# Side-chain chemistry of a minibinder against a bacterial Appr-1-p processing protein

This site on a bacterial Appr-1-p processing protein poses a mixed chemical problem. An exposed strand edge offers backbone hydrogen bonds, with an aromatic patch and an acidic helix on one side and a helix of leucines and charged residues on the other. A binder covering it must bury nonpolar surface without leaving polar groups unpartnered.

Target sequence: MIKEALVGNIAFSKADAIVQGIAPDEDFSEGVALAVSQKHPGIIEDFAQFRAAAPPLPGSLWAWRNGAGPRVVSLFIRAAAPDHHGKARVEWVDQALAQLRELALRENFRSLALPKIGTGAGDLDWRDVKPLIQKHLGDLPAKVFLYTIFNPLIAGVEE

Starting minibinder, 63 residues: MIRTLRLRASEGSSERIRRRRLRDAIARAEALASDDDSYGIYIRAVRDANGRTGYELRFLRRR

Here is the predicted structure of the unmutated complex.
């Protein structure tokens, strides 16, 4: 079940998994990624170590956790670019969401929080992304909280 | 430390069976993990030479 139109800072979500769309060269300097790294600063060094071994490829995901915290699931849906503003592709979103679905089923996530992935710096049209979210996540037993407006100062209402 | 596990598509497998194998691989990765530090699981779909879908998983552990 997808609950739409949440407003707030997704990093404050109480969901079992917090999802973000990033590029292989993500530096956590702005947007959702910044908010996530401020809440979970250990992700920055762990990502640096992870990508130093081999860069992640588009259409894949990286599910991170520190201790008892939530899974932070990074979907690699934007290209690397010199200014860290690489564009996203719907094919990569589709591939990554399929893998997110399987992870959610295996880890028995009861809830997930997603932003409008790929529509910021990735430059995708939400009308192309939202159907992919519904396709892969719409029939999960989990509650899916869809954060459509980012506000770094408030928590979303996740009833 | 990062460890890599590759799961090849099974012969004659349906998409349902391949997805189950991914879930089993995630479970195996979690069983090898320690609870004392952060962990990352990387998942990538990989096509084999016959066009069947397998998976590459990488696991990040802090000692």
């Amino acid at each position: 079940m997808i609950k739409e139109a949440l407003v707030g800072n997704i990093a404050f979500s109480k969901a079992d998994a917090i999802v973000q769309g990033i590029a292989p060269d993500e530096d956590f300097s702005e947007g959702v990624a910044l908010a996530v790294s401020q809440k979970h600063p250990g992700i920055i060094e762990d990502f640096a170590q992870f990508r130093a071994a081999a860069p992640p490829l588009p259409g894949s995901l990286w599910a991170w956790r520190n201790g008892a915290g939530p899974r932070v699931v990074s979907l690699f849906i934007r290209a690397a670019a010199p200014d860290h503003h690489g564009k996203a592709r719907v094919e990569w979103v589709d591939q990554a969401l399929a893998q997110l679905r399987e992870l959610a089923l295996r880890e028995n996530f009861r809830s997930l929080a997603l932003p409008k992935i790929g529509t910021g710096a990735g430059d995708l049209d939400w009308r192309d992304v939202k159907p992919l979210i519904q396709k892969h996540l719409g029939d999960l037993p989990a509650k899916v909280f869809l954060y459509t407006i980012f506000n770094p100062l408030i928590a979303g209402v996740e009833e | 430390m990062i460890r890599t596990l590759r799961l090849r598509a099974s012969e004659g497998s349906s998409e349902r069976i391949r997805r189950r194998r991914l879930r089993d691989a995630i479970a195996r990765a979690e069983a090898l993990a320690s609870d004392d530090d952060s962990y990352g699981i990387y998942i990538r779909a990989v096509r084999d030479a016959n066009g069947r879908t397998g998976y590459e998983l990488r696991f990040l552990r802090r000692r």

The binder's second strand pairs with the target's strand edge, its first helix lies against the target helix carrying Glu102 and Arg106, and its third strand reaches target Phe50. Nothing here is measured: structures are predicted, and each effect is judged by the model's rating of the interface. Each candidate is made from the current lead, initially the starting design, and its substitutions are kept only if it becomes the lead.

## 1. Arg44Glu

Binder Arg44, on the second strand, rests against target Leu57 and Ser60. With glutamate, the modelled interface deteriorates. The binder cannot be placed reliably, so new contacts are unknown; the shorter reach or the reversed charge could be responsible.

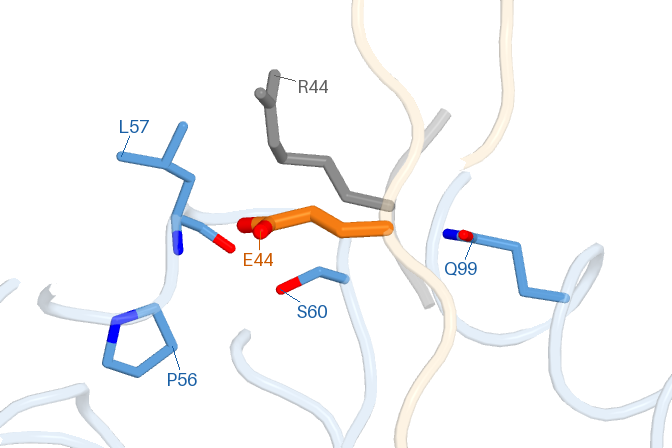
Arg44Glu overlaid on the lead's pose near target Leu57 and Ser60, with the old side chain gray, the new one orange and target residues blue. Only one of the repeated predictions is pictured each time, with dashes for its possible hydrogen bonds; the text counts only contacts that most of the models share.

## 2. Tyr42Trp

On the same strand, binder Tyr42 nestles among target Phe50, Pro56, Ser60, Trp62 and Phe76, hydrogen bonding to Ser60 and the Leu57 backbone. Tryptophan is expected to hurt. No dependable arrangement emerges, perhaps because the larger indole fits this pocket poorly and lacks tyrosine's hydroxyl.

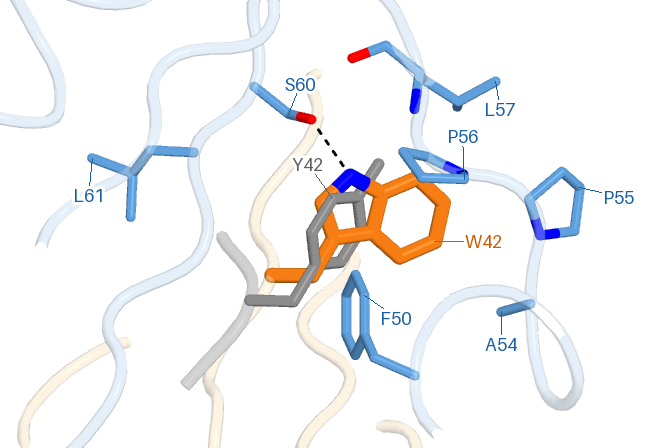
Tyr42Trp with target Phe50, Pro56, Leu57 and Ser60.

## 3. Arg44Tyr

An aromatic ring replaces the binder arginine lying against target Leu57 and Ser60. The modelled interface deteriorates, and the binder's placement becomes uncertain. Since a neutral replacement also fares worse, added negative charge cannot explain both results here; arginine's flexible reach or positive charge may matter.

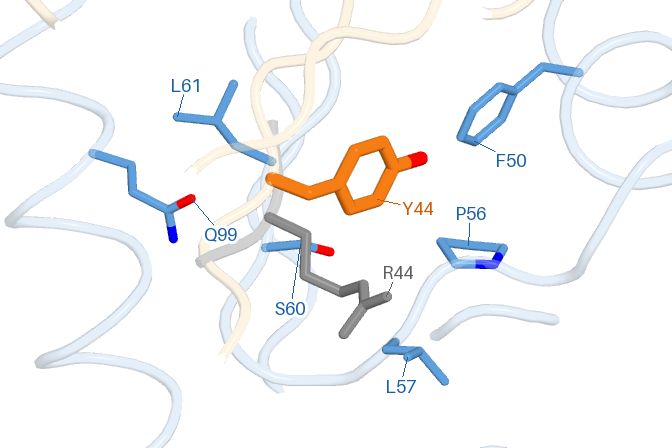
Arg44Tyr overlaid on the lead's pose near target Pro56, Leu57 and Ser60.

## 4. Arg23His

Binder Arg23, on the first helix, forms a salt bridge with target Glu102, touches Leu105 and Arg106, and hydrogen bonds to Arg106 through its backbone. The modelled interface improves greatly with histidine, and this candidate becomes the current lead.

His23 hydrogen bonds to Glu102 and keeps the Arg106 interactions. Elsewhere, binder Asp37 gains a backbone hydrogen bond with target Gly67, while binder Ala27 leaves Arg106. A compact, mostly neutral ring plausibly satisfies Glu102 without putting another positive charge beside Arg106.

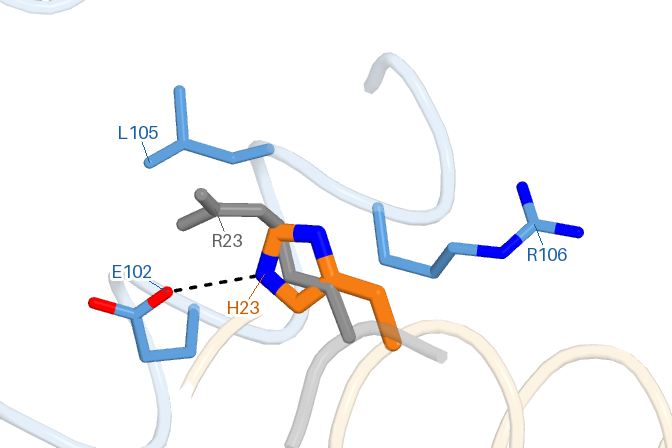
Arg23His with target Glu102, Leu105 and Arg106.

## 5. Ile2Thr and Arg62Gly

Binder Ile2, on the first strand, grazes target Gln49 and Ala53, while Arg62, in the binder's tail, forms a salt bridge with target Asp46. Together the substitutions are expected to hurt severely. The model finds no reliable complex. Losing the salt bridge is a plausible cause, but a less stable first strand could also contribute.

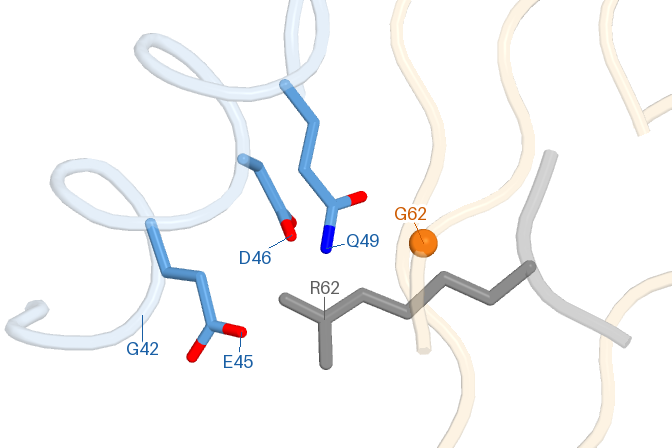
Arg62Gly with target Glu45, Asp46 and Gln49.

## 6. Arg19Ala and Tyr42Phe

Arg19, on the binder's first helix, forms a salt bridge with target Glu102; binder Tyr42 fills the aromatic pocket, bonding to target Ser60 and the Leu57 backbone. The modelled interface deteriorates sharply, leaving no trustworthy pose. A charge and a hydroxyl disappear together, so neither loss can take the blame alone.

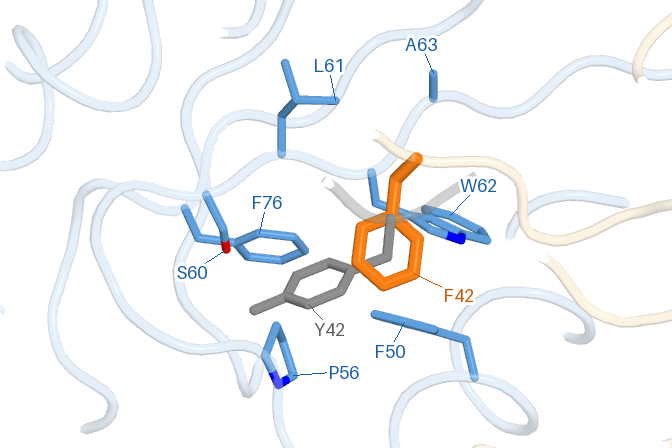
Tyr42Phe overlaid on the lead's pose among target Phe50, Pro56, Ser60 and Phe76.

## 7. Arg19His

Here only binder Arg19 changes, the residue that leans on target Glu102 and pairs with its charge. Histidine is expected to hurt badly. The binder's position is unresolved, but histidine is probably too short and too weakly charged to maintain the salt bridge.

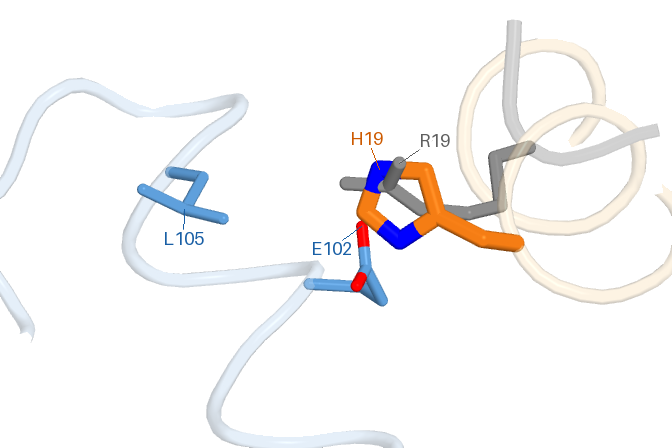
Arg19His with target Glu102 and Leu105.

## 8. Ala33Leu

Ala33 sits in a binder loop and only brushes target Arg65. Leucine makes the modelled interface deteriorate greatly. It finds no lasting target contact, while binder His23 loses its hydrogen bonds to target Glu102 and Arg106, and binder Ile26 leaves target Leu103. Binder Arg62 does gain contact with target Asp46. Extra bulk in the loop may displace the preceding helix.

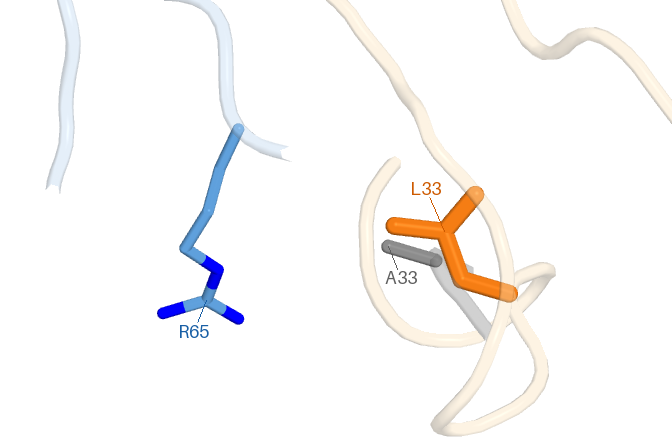
Ala33Leu with target Arg65.

## 9. Ala33Met

Flexible, unbranched methionine replaces the same binder alanine at the fringe of target Arg65. This substitution is expected to hurt. Met33 has no consistent target partner, and binder Arg19, Leu22 and His23 each lose an interaction with target Glu102. Both larger residues thus disturb the helix contacts, suggesting that the loop needs a small side chain.

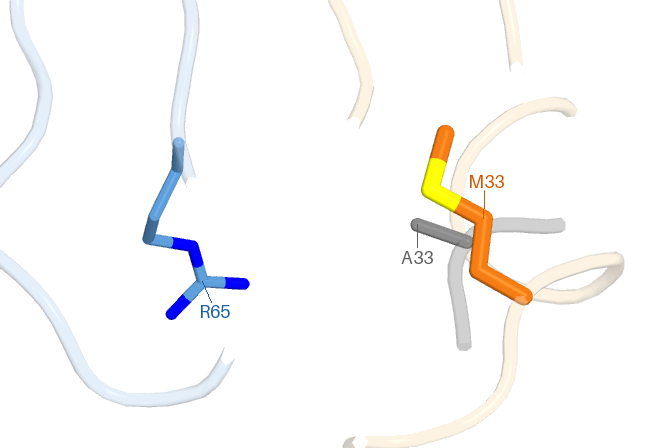
Ala33Met with target Arg65.

## 10. Asp37Thr and Leu60Asn

Binder loop residue Asp37 shares a backbone hydrogen bond with target Gly67, and Leu60, on the binder's third strand, lies against target Gln49 and Phe50. The modelled interface improves, and both substitutions enter the current lead.

Thr37 only skims target Arg65, Asn66 and Gly67. Asn60 touches target Phe50 and Trp62 and hydrogen bonds to Gln49, Trp62 and the Asp46 backbone. Nearby, the binder's Arg61 backbone bonds to Gln49 and its Arg62 reaches target Glu45. Asparagine seems to satisfy polar groups that leucine cannot, although its contribution is not isolated.

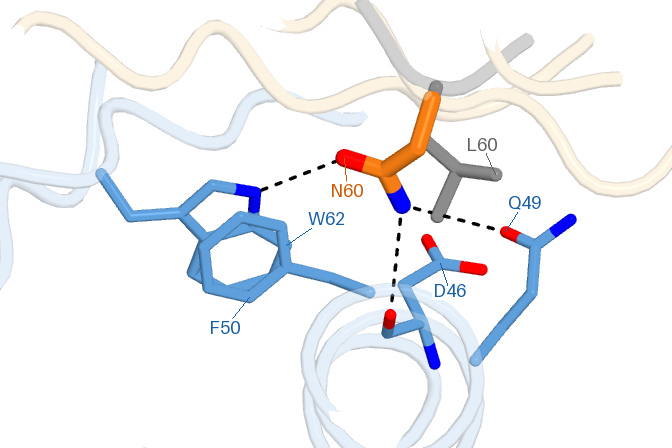
Leu60Asn with target Asp46, Gln49, Phe50 and Trp62.

## 11. Arg58Gln

From the third strand, binder Arg58 stretches over target Phe50 and Ala54 and hydrogen bonds to the Ala54 backbone. Glutamine is expected to hurt. It makes no persistent target contact, and hydrogen bonds from binder Tyr39 to target Arg65 and binder Asn60 to target Asp46 disappear. Glutamine likely lacks the length to cover the ring and reach the backbone beyond.

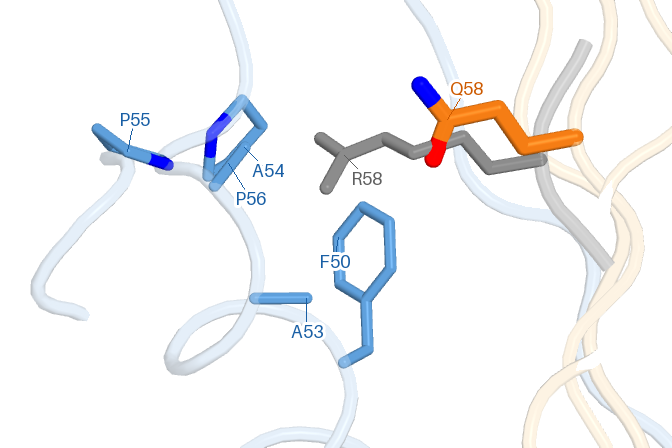
Arg58Gln with target Phe50, Ala53 and Ala54.

## 12. Arg44Leu and Asn60Ile

Binder Arg44 contacts target Leu57 and Ser60, while binder Asn60 hydrogen bonds to target Asp46, Gln49 and Trp62. With both made hydrophobic, the modelled interface deteriorates steeply, and no credible docking remains. Isoleucine cannot reproduce the amide's bonds, and other Arg44 replacements are already unfavorable, so both changes may contribute.

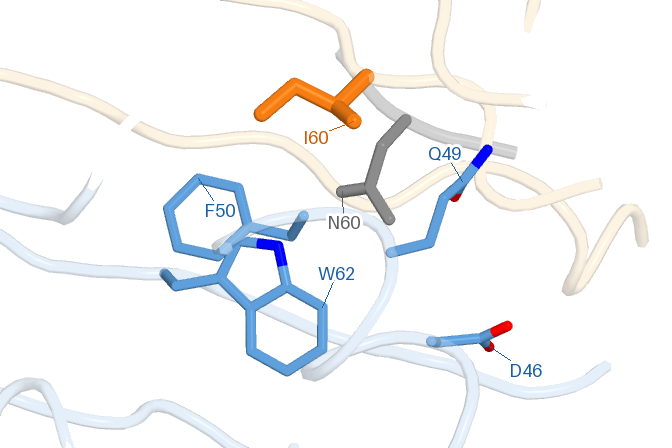
Asn60Ile overlaid on the lead's pose near target Asp46, Gln49, Phe50 and Trp62.

## 13. Ile26Ala

Ile26, on the binder's first helix, fits against target Leu103 and Arg106. Trimming it to alanine is expected to hurt. Ala26 no longer holds contact with the target, and binder Arg19, Leu22 and His23 lose interactions with target Glu102. Isoleucine's nonpolar bulk probably seats the helix so that its neighbors line up.

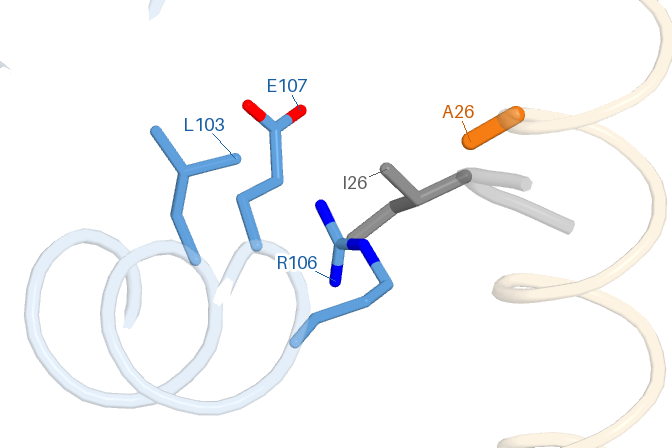
Ile26Ala with target Leu103, Arg106 and Glu107.

## 14. Ile43Gln

Binder Ile43, on the second strand, pairs backbones with target Leu61 and touches Leu61 and Gln99. The modelled interface deteriorates greatly on changing it to glutamine. Gln43 keeps the pairing and adds hydrogen bonds to target Gln99 and Arg106, yet binder Arg19, Leu22 and His23 lose interactions with target Glu102. The new bonds may not repay the cost of burying an amide and unsettling the helix.

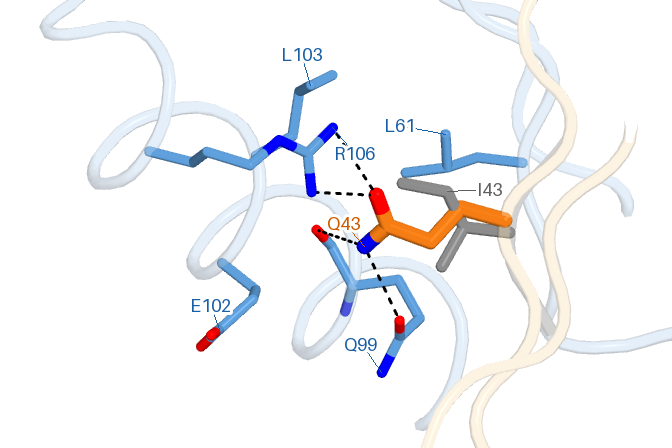
Ile43Gln with target Leu61, Gln99, Glu102 and Arg106.

## 15. Gly40Gln

Binder Gly40 lies within the second strand, in light contact with target Trp62, Ala63 and Trp64. Adding a glutamine side chain is expected to hurt severely. The prediction settles on no reliable placement, possibly because a side chain crowds the tryptophans and obstructs strand pairing.

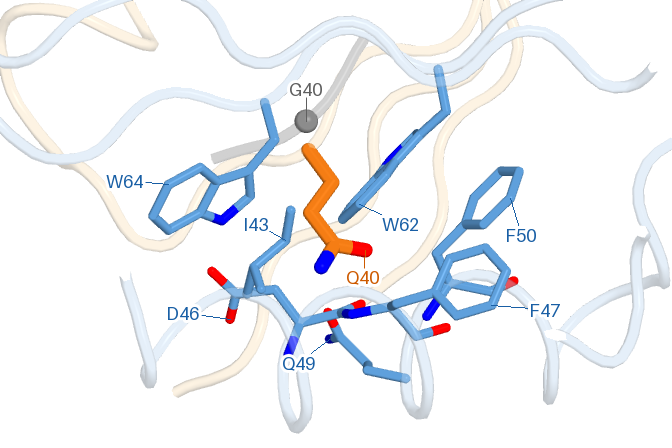
Gly40Gln overlaid on the lead's pose near target Asp46, Phe50, Trp62 and Trp64.

## 16. Arg19Lys

Binder Arg19 lies against target Glu102 and forms a salt bridge with it. With lysine, the modelled interface improves greatly, giving a new current lead.

Lys19 keeps both interactions. Binder Arg58 gains a hydrogen bond to the target Phe50 backbone and binder Arg62 touches target Gln49, while binder His23 leaves target Leu105 and binder Tyr39 loses a hydrogen bond to target Arg65. Unlike alanine or histidine, lysine preserves a long, positively charged side chain. The contacts do not clearly explain its large advantage over arginine.

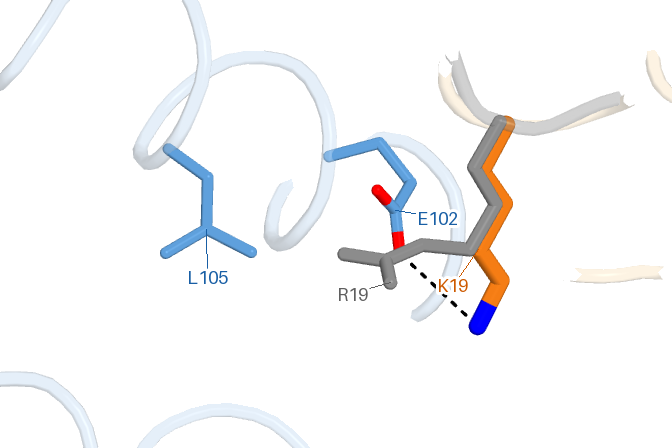
Arg19Lys with target Glu102 and Leu105.

## 17. His23Arg and Glu30Asp

Binder His23 hydrogen bonds with target Glu102 and Arg106; farther along the helix, Glu30 forms a salt bridge with target Arg71 and touches the like-charged Glu107. The pair is expected to hurt badly.

Arg23 regains its Glu102 salt bridge, and Asp30 keeps the Arg71 bridge but no longer rests against Glu107, though their charges stay close. Binder Arg61 and Arg62 lose contact with target Gln49. Candidate 4 suggests that restoring arginine is costly, but the shorter acid may share responsibility.

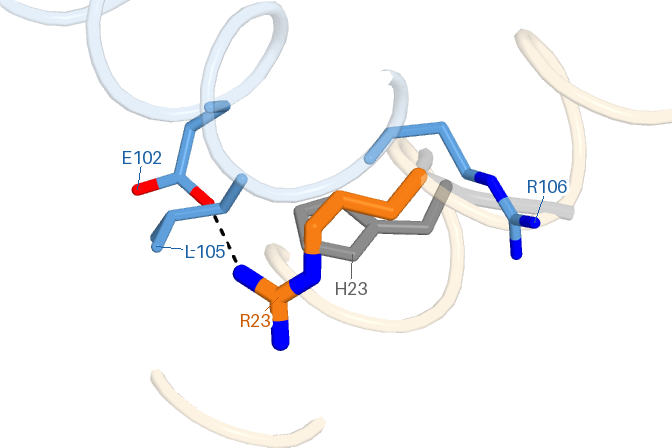
His23Arg with target Glu102, Leu105 and Arg106.

## 18. Ser14Thr and Glu56Asp

Neither Ser14, in a binder loop, nor Glu56, on its third strand, has sustained contact with the target. The modelled interface deteriorates. The replacements also stay off the target, yet binder Arg62 loses its close fit against target Glu45, Asp46 and Gln49. Direct contacts offer no explanation; a shift in the binder's own fold is possible.

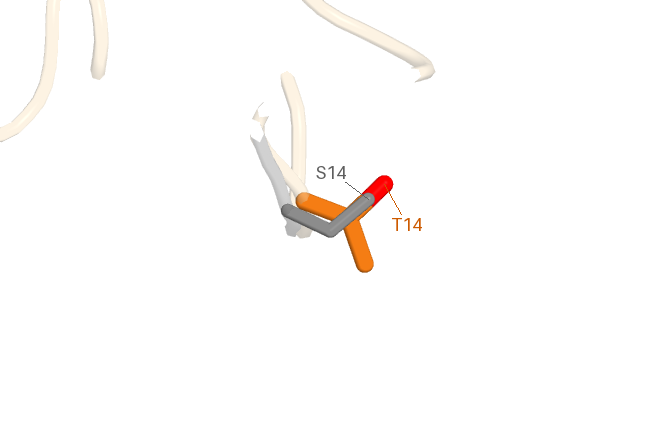
Ser14Thr, with no target residue near enough to be drawn.

## 19. His23Arg and Arg58Gln

Binder His23 engages target Glu102 and Arg106, while binder Arg58 covers target Phe50 and Ala54 and bonds to their backbones. This combination is expected to hurt. Arg23 forms a salt bridge with Glu102 as binder Lys19 loses its own, hinting at competition for the carboxylate. Gln58 scarcely reaches Phe50, and binder Asn60 loses its bond to target Asp46. Candidates 4 and 11 suggest that both changes are unfavorable.

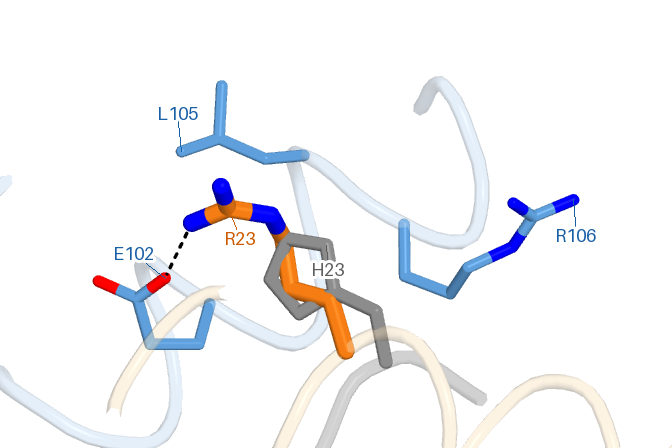
His23Arg beside target Glu102, Leu105 and Arg106.

## What this target wants from a binder

The best design is candidate 16, carrying Arg19Lys, Arg23His, Asp37Thr and Leu60Asn. Its interface is confidently predicted and greatly improved over the start.

Final sequence: MIRTLRLRASEGSSERIRKRRLHDAIARAEALASDDTSYGIYIRAVRDANGRTGYELRFNRRR

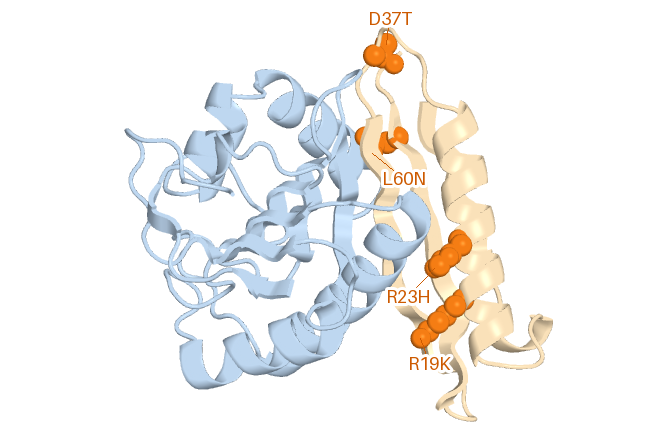
The final complex, with the target pale blue, the binder pale orange and side chains that differ from the start as orange spheres.

The predictions favor a central strand in which binder Tyr39, Ile41 and Ile43 pair backbones with target Arg65, Ala63 and Leu61. Along that binder strand, they prefer glycine at 40, tyrosine's ring and hydroxyl at 42, nonpolar isoleucine at 43 and arginine at 44.

On the binder helix, they favor a long positive side chain at 19, preferably lysine, and a compact hydrogen-bonding histidine at 23, both facing target Glu102. Binder Ile26 supplies nonpolar bulk against target Leu103, and binder Glu30 pairs with target Arg71. On the other flank, the favored design lays Arg58 across target Phe50 and offers Asn60 and Arg62 to the polar surface around target Glu45, Asp46 and Gln49. Evidence for binder positions 30, 37, 60 and 62 comes only from paired substitutions.

The predictions argue against bulk at binder positions 33 and 40, a larger ring at 42, a polar amide at 43, shorter side chains at 26 and 58, and arginine at 23. They also suggest judging each substitution across the whole interface, since a new local hydrogen bond can accompany losses elsewhere.